# Reading an antibody interface with Bordetella GreAB

The target is the transcription elongation factor GreAB from Bordetella, or possibly one domain of it.

Target sequence: MSASHTERIFSELDRVRIERLAARFPTPDGLPHAVLEGFDEGDFLMPSDIPSDVVTVNSRLLVRDQDGAEREITICYPSEADAPKGFISVLSPVGGHLLGHRVGATVSWVDASGTPATLHIEALLFQPEASGELAL

The binder is an antibody Fv with a heavy chain (HC) and a light chain (LC).

Starting sequences: VH: EVQLVQSGAEVKKPGESLKISCKGSGYTFISRSIGWVRQMPGKGLEWMGIIYIYDSRIRYSPSFQGQVTISADKSITTAYLQWSSLKASDTAMYYCARVSIVLELLSVDLWGQGTLVTVSS VL: DIVMTQTPLSSPVTLGQPASISCRSSQSLFNEYGNNRLSWLQQRPGQPPRLLIYEATRRDSGVPDRFSGSGAGTDFTLKISRVEAEDVGVYYCMQLYELPYTFGGGTKVEIK

A model of the two together, with the target as the first chain:
Amino acid sequence: MSASHTERIFSELDRVRIERLAARFPTPDGLPHAVLEGFDEGDFLMPSDIPSDVVTVNSRLLVRDQDGAEREITICYPSEADAPKGFISVLSPVGGHLLGHRVGATVSWVDASGTPATLHIEALLFQPEASGELAL
Amino acid sequence: EVQLVQSGAEVKKPGESLKISCKGSGYTFISRSIGWVRQMPGKGLEWMGIIYIYDSRIRYSPSFQGQVTISADKSITTAYLQWSSLKASDTAMYYCARVSIVLELLSVDLWGQGTLVTVSS
Amino acid sequence: DIVMTQTPLSSPVTLGQPASISCRSSQSLFNEYGNNRLSWLQQRPGQPPRLLIYEATRRDSGVPDRFSGSGAGTDFTLKISRVEAEDVGVYYCMQLYELPYTFGGGTKVEIK
């Protein structure tokens, strides 16, 4: 077993791309992106080694919020972000806190405004690594 | 049923104090914020301020800072707007509204029915 | 404070015809995560405001699909494809980009 259920797992491909993008697009207040803080807490694997239930960039997943509402979202790079259509930037708080977690995980954080957020990962509907579509 | 229910209409004289309420039900009260909005007779909407229920932090619009007090009681899922000394110019309809952030989507998705405050001698 | 300017102030329309309401902000409402922080509210006579559109383009639950929002940055539009009698009221745009949140002056839609 390459990771426990409490350990975050990241694609090396995603890590390299995210670090490059974060360097170009710092947060407005100079604080670290949530995703970069998450990198300190997990393992980095080559795409072919990623378990099929791990949230990676361009994964499509079903989440449930603190009110029990289920929603379908895709974690994406910033150029493709369109939150109203469910495309959530990996540099955003939501994207950054979900990346690297597995199906069944519940993720909680308090955003900069002091508003609590909780998401449960119900299902992973598409994962590029499992499908072989890494250029998406 | 998810709703915000406000206290009833008030008729007051200048100089009197007043505290009106906004009770949230049917949702997790501490996971959302409550804003207060004024609508003077025949006029548009004005943002007064917001309370983040989770940590009780309050942010007032500059024109309302020092003019009103916003507060909440988590145990009874109720937010409040209060004046220590009403003026005739405080005559207006006052709405509470829920502010929600879900999956990076920000909305003011739930509104109370309004509390009419009339201040006249 | 962000100033929100709505046009027209009044929009009398024939029943079944389209209506279009414009809203302009004094600065961009587009944030670093790709969201336009603009909502449209409806206030029917004697009623509280009701959310129609949030994030510029997304209809709230239960809002008929004859209502649509478009635009980005500083220029936004609310369209009603076929005005019905129940659509009479005042429509407000509202920016949620930064506190204090601010509203447009309102557009009154009425049947002529």

Numbering runs sequentially along each chain, and residues without an HC or LC label belong to the target. The site combines strand residues Val63, Arg71, Ile73 and Leu119, helical residues Ala83, Pro84, Pro93 and Val94, and loops around Pro26, Gln66, Ser92 and Ser113.

All structures and effects on binding here are computational judgments from a structure prediction model, not measurements. Each design modifies the best so far, the incumbent, and is compared with it.

## CDR-L1 and the loop around Pro26

The first design changes LC glutamate 32 to glutamine and LC asparagine 35 to serine, for a large predicted gain. LC Glu32 rests against target Pro28, whereas the glutamine hydrogen-bonds to the backbone of Pro26. An amide can donate a hydrogen bond to a backbone carbonyl, which a charged carboxylate cannot.

LC Asn35 grazes Ala83 and Pro84, the serine grazes only Ala83, and HC Ser31 loses its packing against Gln66. The new hydrogen bond may help, but the effects of the two changes cannot be separated. Both are carried forward.

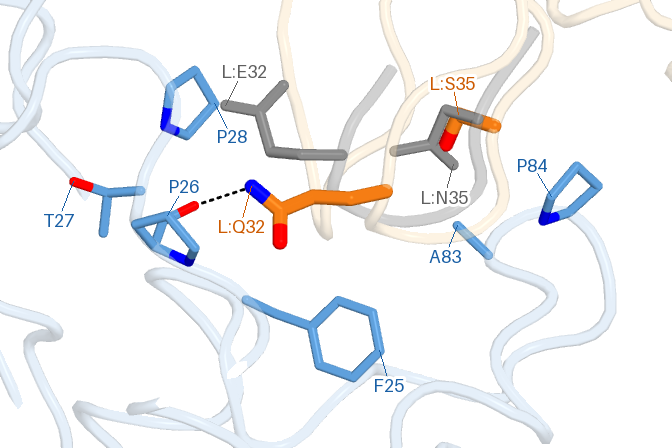
LC glutamate 32 to glutamine and LC asparagine 35 to serine near Pro26, Pro28, Ala83 and Pro84, with old side chains gray, new ones orange and target residues blue. Only one of the repeated predictions is pictured each time, with dashes for its possible hydrogen bonds; a bond that most other predictions lack is treated as absent in the text.

## CDR-H3 across the strands and helices

Changing HC leucine 103 to tyrosine is predicted to destabilize the complex severely. The leucine nestles against target Val63, Arg71 and Leu119, a largely aliphatic surface if one includes the arginine's stem. With tyrosine, the model finds no reliable arrangement of the complex. The longer, rigid ring and its hydroxyl probably fit this patch poorly, and the leucine stays.

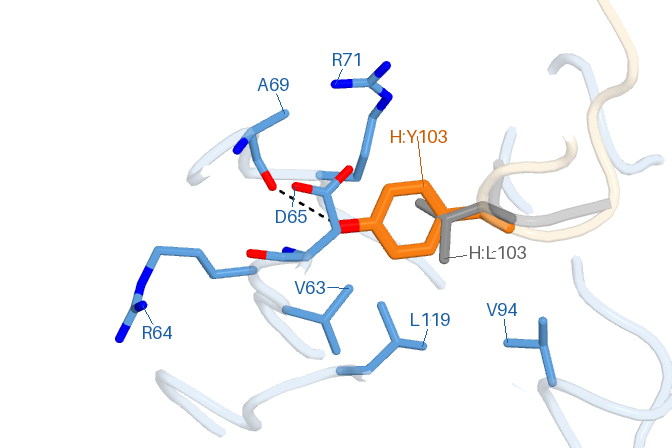
HC leucine 103 to tyrosine, with target Val63, Asp65, Arg71 and Leu119.

The next design pairs HC threonine 28 to serine, in CDR-H1, with HC glutamate 104 to glycine. Predicted affinity is far lower, so neither is kept. HC Glu104 lies against Ser92 and Val94, hydrogen-bonding to the former and to the backbone of the latter. Glycine retains only a faint touch on Val94.

HC position 28 gives up a marginal contact with Asp67, and HC Arg57 stops packing against Ser113. Losing the glutamate's hydrogen bonds is a plausible cause, although this pair does not isolate it.

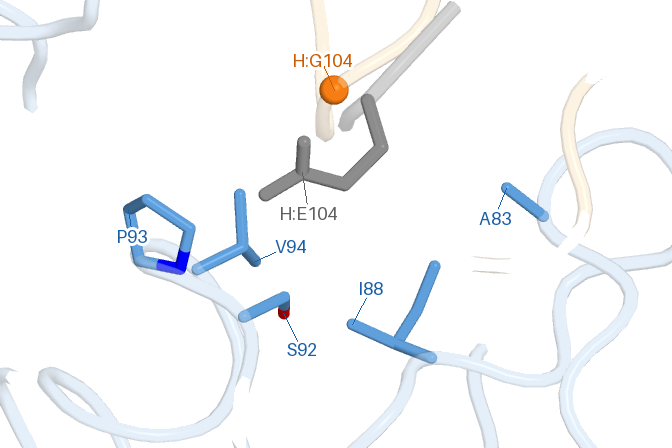
HC glutamate 104 to glycine, with target Ser92, Pro93 and Val94.

HC isoleucine 101 to valine gives a predicted loss. The isoleucine only brushes Asp111 and Thr115, and the shorter valine reaches just Asp111. In CDR-H2, packing also disappears between HC Tyr54 and Val110 and between HC Arg57 and Ser113. The isoleucine, which is retained, may therefore help support the neighboring loop despite making little contact itself.

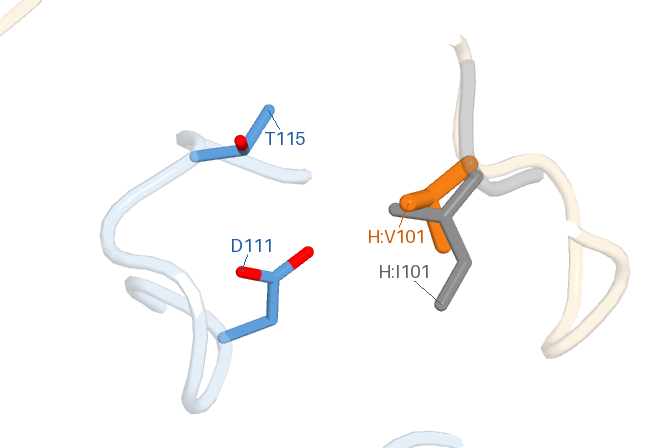
HC isoleucine 101 to valine, with target Asp111 and Thr115.

## CDR-H2 and neighboring CDR-H3

With HC aspartate 55 changed to alanine, predicted binding is improved. The aspartate hardly reaches Ser113 and Gly114, while the alanine sits against Gly114. HC Arg57 adds a hydrogen bond to the backbone of Ala112, though HC Tyr54 loses contact with Val110.

Glycine leaves the target's backbone exposed, and a methyl group can approach it without the cost of stripping water from a charge, which may explain the result. This design becomes the incumbent.

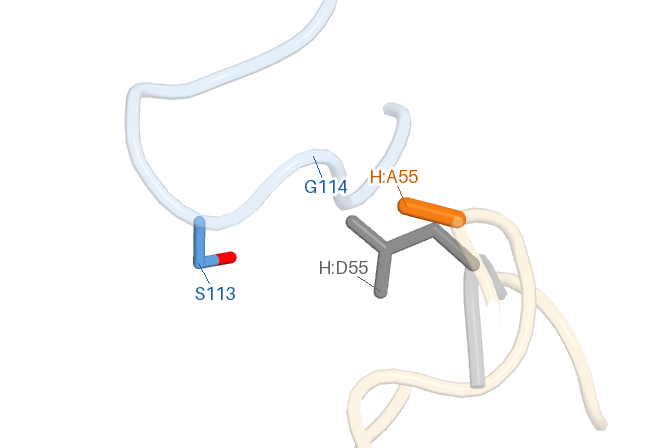
HC aspartate 55 to alanine, with target Ser113 and Gly114.

Combining HC threonine 28 to asparagine with HC tyrosine 54 to phenylalanine leaves predicted binding essentially unchanged. HC Thr28 skims Gln66 and Asp67, and the asparagine skims only Gln66. Either ring at HC position 54 lies against Pro116, preserving the common pairing of an aromatic with proline. The incumbent stands.

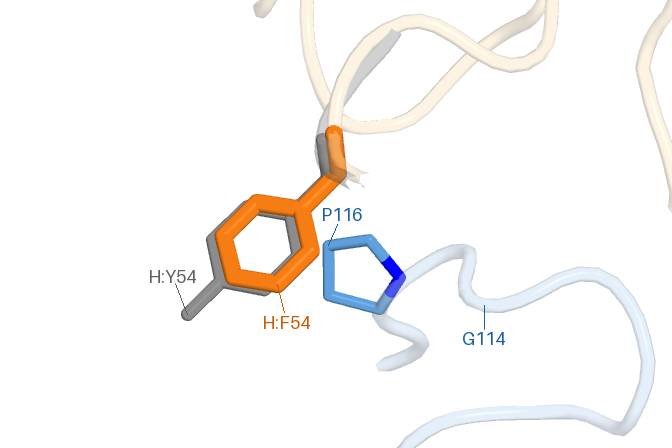
HC tyrosine 54 to phenylalanine, with target Gly114 and Pro116.

Together, HC tyrosine 54 to valine and HC alanine 55 to asparagine lower predicted affinity. The valine still meets Pro116 and adds Thr115. The asparagine trades packing against Gly114 for a hydrogen bond to the Ser113 backbone, while HC Arg57 loses its bond to the Ala112 backbone.

The new contacts apparently fail to make up for the old ones. The missing ring, the larger polar residue or both could be responsible, and neither change is kept.

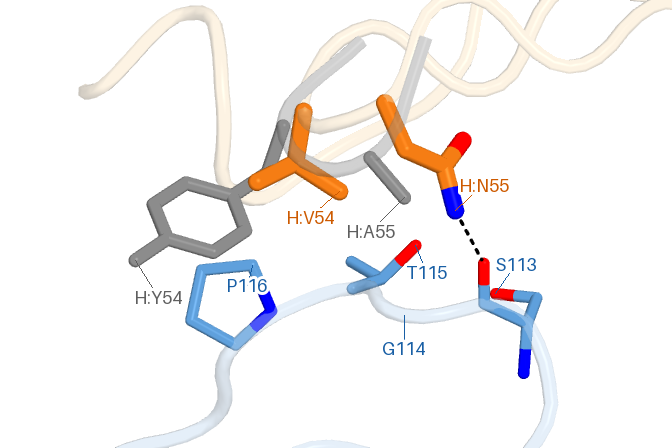
HC tyrosine 54 to valine and HC alanine 55 to asparagine, with target Ser113 through Pro116.

In CDR-H3, HC leucine 103 to glutamine plus HC glutamate 104 to tyrosine produces a large predicted loss. In the incumbent, the leucine contacts Val63, Arg71, Ile73 and Leu119, and the glutamate bonds to Ser92 and the Val94 backbone.

The variant cannot be placed with confidence, so any explanation rests on chemistry. Glutamine brings a polar amide to a greasy patch, and tyrosine replaces a compact hydrogen-bond acceptor with a bulky ring. Both are set aside.

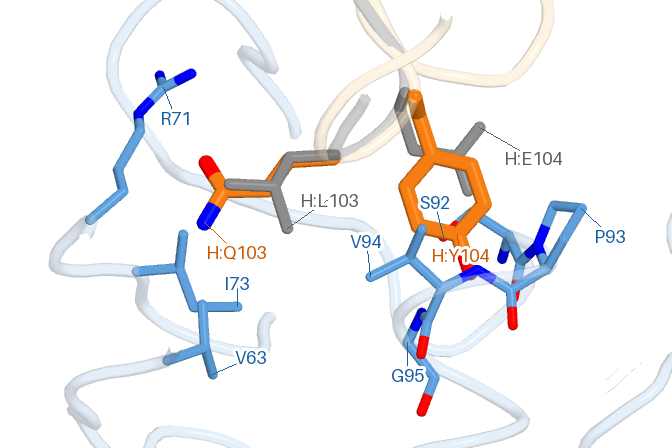
HC leucine 103 to glutamine and HC glutamate 104 to tyrosine, laid onto the incumbent's pose near target Val63, Arg71, Ile73, Ser92 and Val94.

Made alone, HC tyrosine 54 to phenylalanine is about neutral for predicted binding. Phenylalanine covers Pro116 as tyrosine does, which suggests that the ring supplies the contact and the hydroxyl adds little. The incumbent keeps its tyrosine.

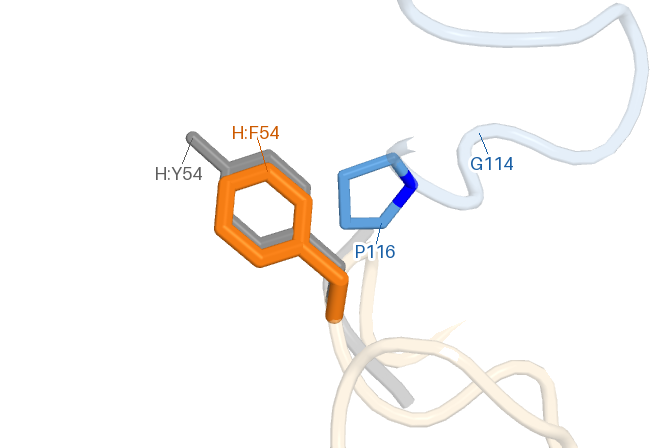
HC tyrosine 54 to phenylalanine, beside target Gly114 and Pro116.

## The surface around Ala83 and Pro84

When LC tyrosine 33 in CDR-L1 is changed to asparagine, predicted affinity stays about level. The tyrosine leans on Ser92 and Pro93. The asparagine instead contacts Ala83, and the two residues share a backbone-to-backbone hydrogen bond, while LC Gln32 loses its bond to Pro26. One set of contacts seems to offset the other, and the change is not adopted.

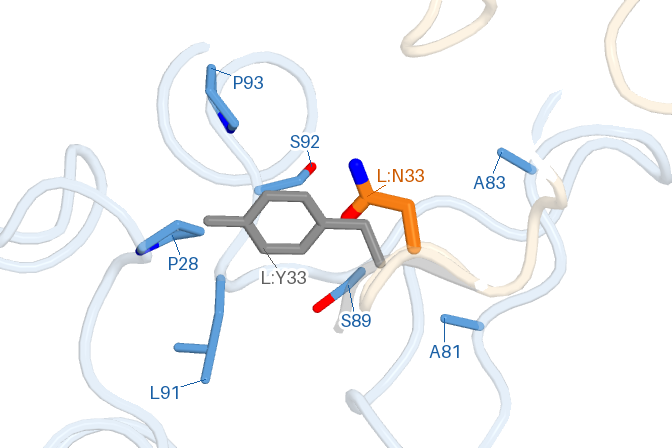
LC tyrosine 33 to asparagine, with target Ala83, Leu91, Ser92 and Pro93.

Another design changes HC alanine 55 to tyrosine and HC leucine 105 to aspartate, and predicted binding is sharply reduced. In the incumbent, the alanine fits against Gly114 and the CDR-H3 leucine covers Ala83 and Pro84. No dependable pose emerges for the variant. Tyrosine could crowd the target's backbone, and aspartate would put a charge against a nonpolar surface. Either might account for the loss, and both are dropped.

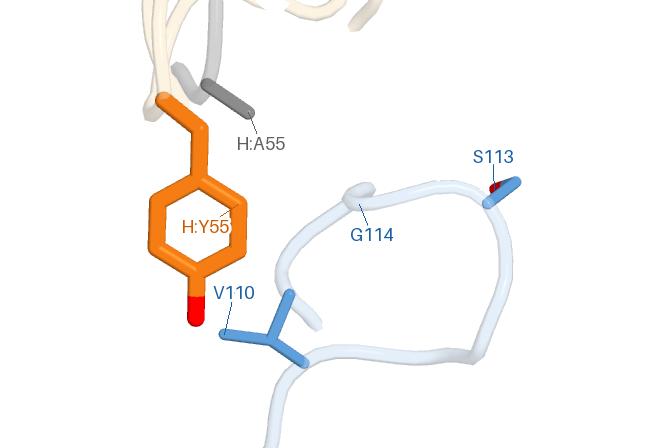
HC alanine 55 to tyrosine, with target Val110, Ser113 and Gly114.

HC threonine 28 to asparagine, now paired with LC arginine 58 to valine in CDR-L2, is predicted to stabilize the complex. LC Arg58 packs against Pro84 and hydrogen-bonds to its backbone, but it also holds a positive charge close to target Arg71. Valine keeps the packing while giving up both the bond and the charge.

HC Asn28 again only skims Gln66, and it made no evident difference alongside HC Phe54. Relief of charge repulsion is thus the likelier explanation, although the valine is not tested alone. Both changes enter the incumbent.

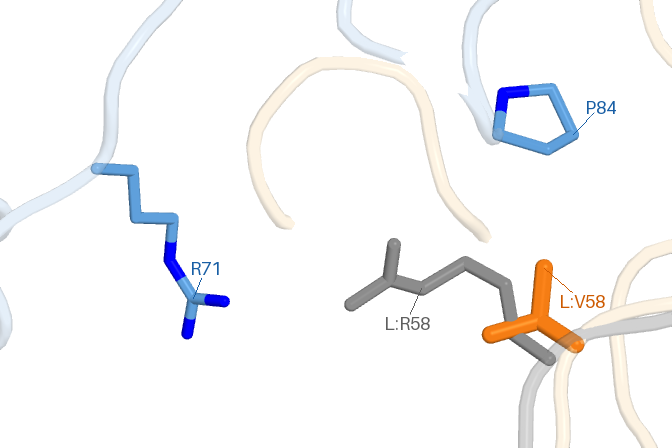
LC arginine 58 to valine, with target Arg71 and Pro84.

## The heavy-chain loops and CDR-L1

Changing HC valine 102 to isoleucine has no appreciable effect on predicted binding. The CDR-H3 valine rests on Arg71, whereas isoleucine makes only glancing contact with Asp65 and Arg71. The extra carbon appears to find no useful space to fill, so valine remains.

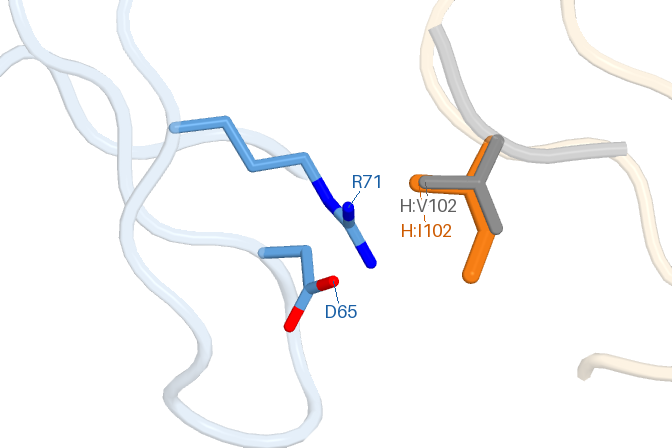
HC valine 102 to isoleucine, with target Asp65 and Arg71.

For HC glutamate 104 to valine combined with LC serine 35 to leucine, predicted affinity is much lower. The valine packs against Ile88 and Val94 but cannot reproduce the glutamate's side-chain hydrogen bonds. LC Ser35 sits against Pro84 in this incumbent, while the larger leucine merely grazes Ala83 and Pro84.

Elsewhere, HC Leu103 loses Val63 and Ile73, and HC Tyr54 gains Thr115. Added hydrophobicity seems a poor substitute for specific polar contacts and close fit, though the blame cannot be divided. The incumbent is retained.

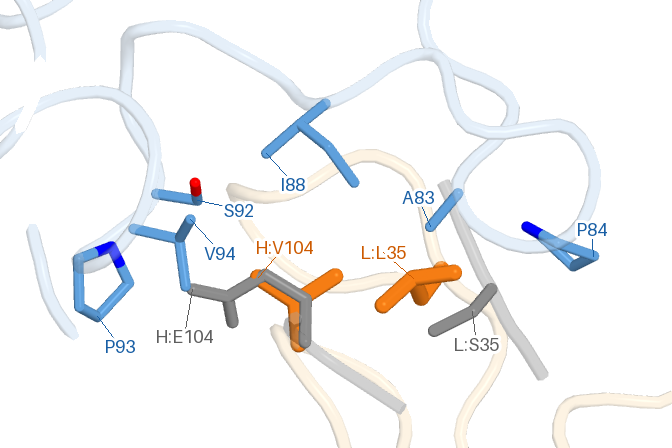
HC glutamate 104 to valine and LC serine 35 to leucine, with target Ala83, Pro84, Ile88, Ser92 and Val94.

Pairing HC arginine 57 to serine with LC serine 35 to phenylalanine is predicted to destabilize the complex strongly. The arginine lies along Ser113 and hydrogen-bonds to the backbones of Ala112 and Ser113. Serine, presumably too short, makes no lasting contact with the target.

The phenylalanine meets Ala83 in place of Pro84, and HC Leu103 loses Ile73. Lost hydrogen bonds and added bulk are both possible causes, and neither change is carried forward.

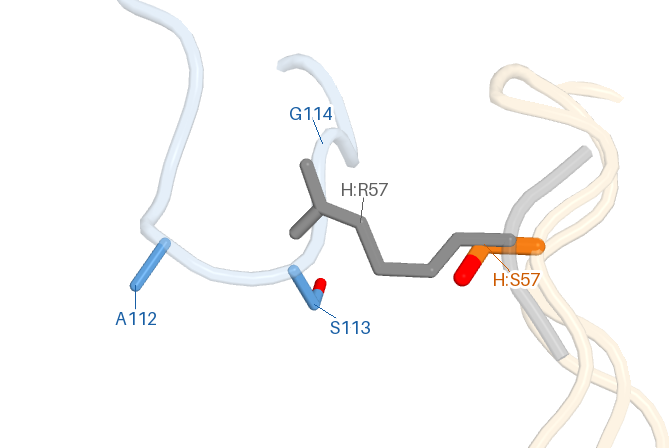
HC arginine 57 to serine, with target Ala112, Ser113 and Gly114.

In CDR-H1, HC asparagine 28 to histidine and HC serine 31 to threonine leave predicted binding about the same. Histidine packs against Gln66, which the asparagine only skims. Threonine also packs there, but lacks the serine's hydrogen bond to Gln66. The effects may cancel or may each be small, and the incumbent holds.

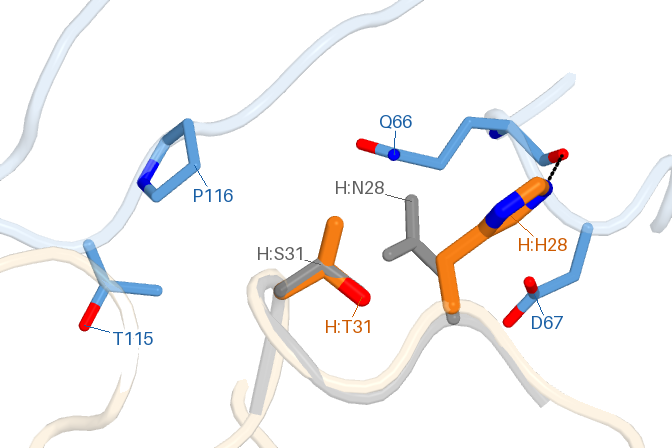
HC asparagine 28 to histidine and HC serine 31 to threonine, with target Gln66 and Asp67.

## The whole interface

The best design overall differs from the start by HC Asn28, HC Ala55, LC Gln32, LC Ser35 and LC Val58. Its predicted binding is far better than that of the start, and its interface is modelled with confidence.

Its sequences: VH: EVQLVQSGAEVKKPGESLKISCKGSGYNFISRSIGWVRQMPGKGLEWMGIIYIYASRIRYSPSFQGQVTISADKSITTAYLQWSSLKASDTAMYYCARVSIVLELLSVDLWGQGTLVTVSS VL: DIVMTQTPLSSPVTLGQPASISCRSSQSLFNQYGSNRLSWLQQRPGQPPRLLIYEATVRDSGVPDRFSGSGAGTDFTLKISRVEAEDVGVYYCMQLYELPYTFGGGTKVEIK

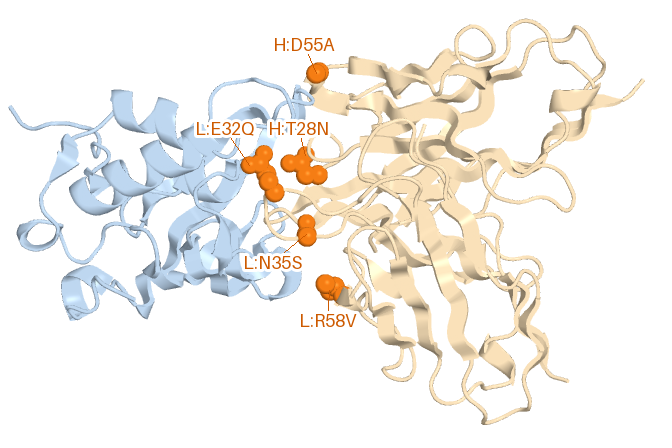
The whole complex, with the target pale blue, the binder pale orange and side chains that differ from the start as orange spheres.

The predictions favor a CDR-H3 that places a hydrogen-bond acceptor between two aliphatic side chains. HC Leu103 covers the patch of Val63, Arg71, Ile73 and Leu119, HC Glu104 bonds to Ser92 and the Val94 backbone, and HC Leu105 covers Ala83 and Pro84. Every design that alters this trio shows a large predicted loss, although only HC Leu103 is changed alone. Nearby, isoleucine is preferred to valine at HC position 101.

Along target Ala112 to Pro116, the favored pattern is an aromatic ring at HC position 54, a small uncharged residue at HC position 55 and the long hydrogen-bond donor HC Arg57. On the light chain, it is a neutral amide at position 32, a small side chain at 35 and a compact nonpolar one at 58, all inferred from paired changes. HC positions 28, 31 and 102 and LC position 33 allow some variation.

The predictions argue against bulky rings or polar groups in place of the CDR-H3 leucines, removal of the HC Glu104 or HC Arg57 hydrogen bonds, large residues at HC position 55 or LC position 35, and a positive charge beside target Arg71.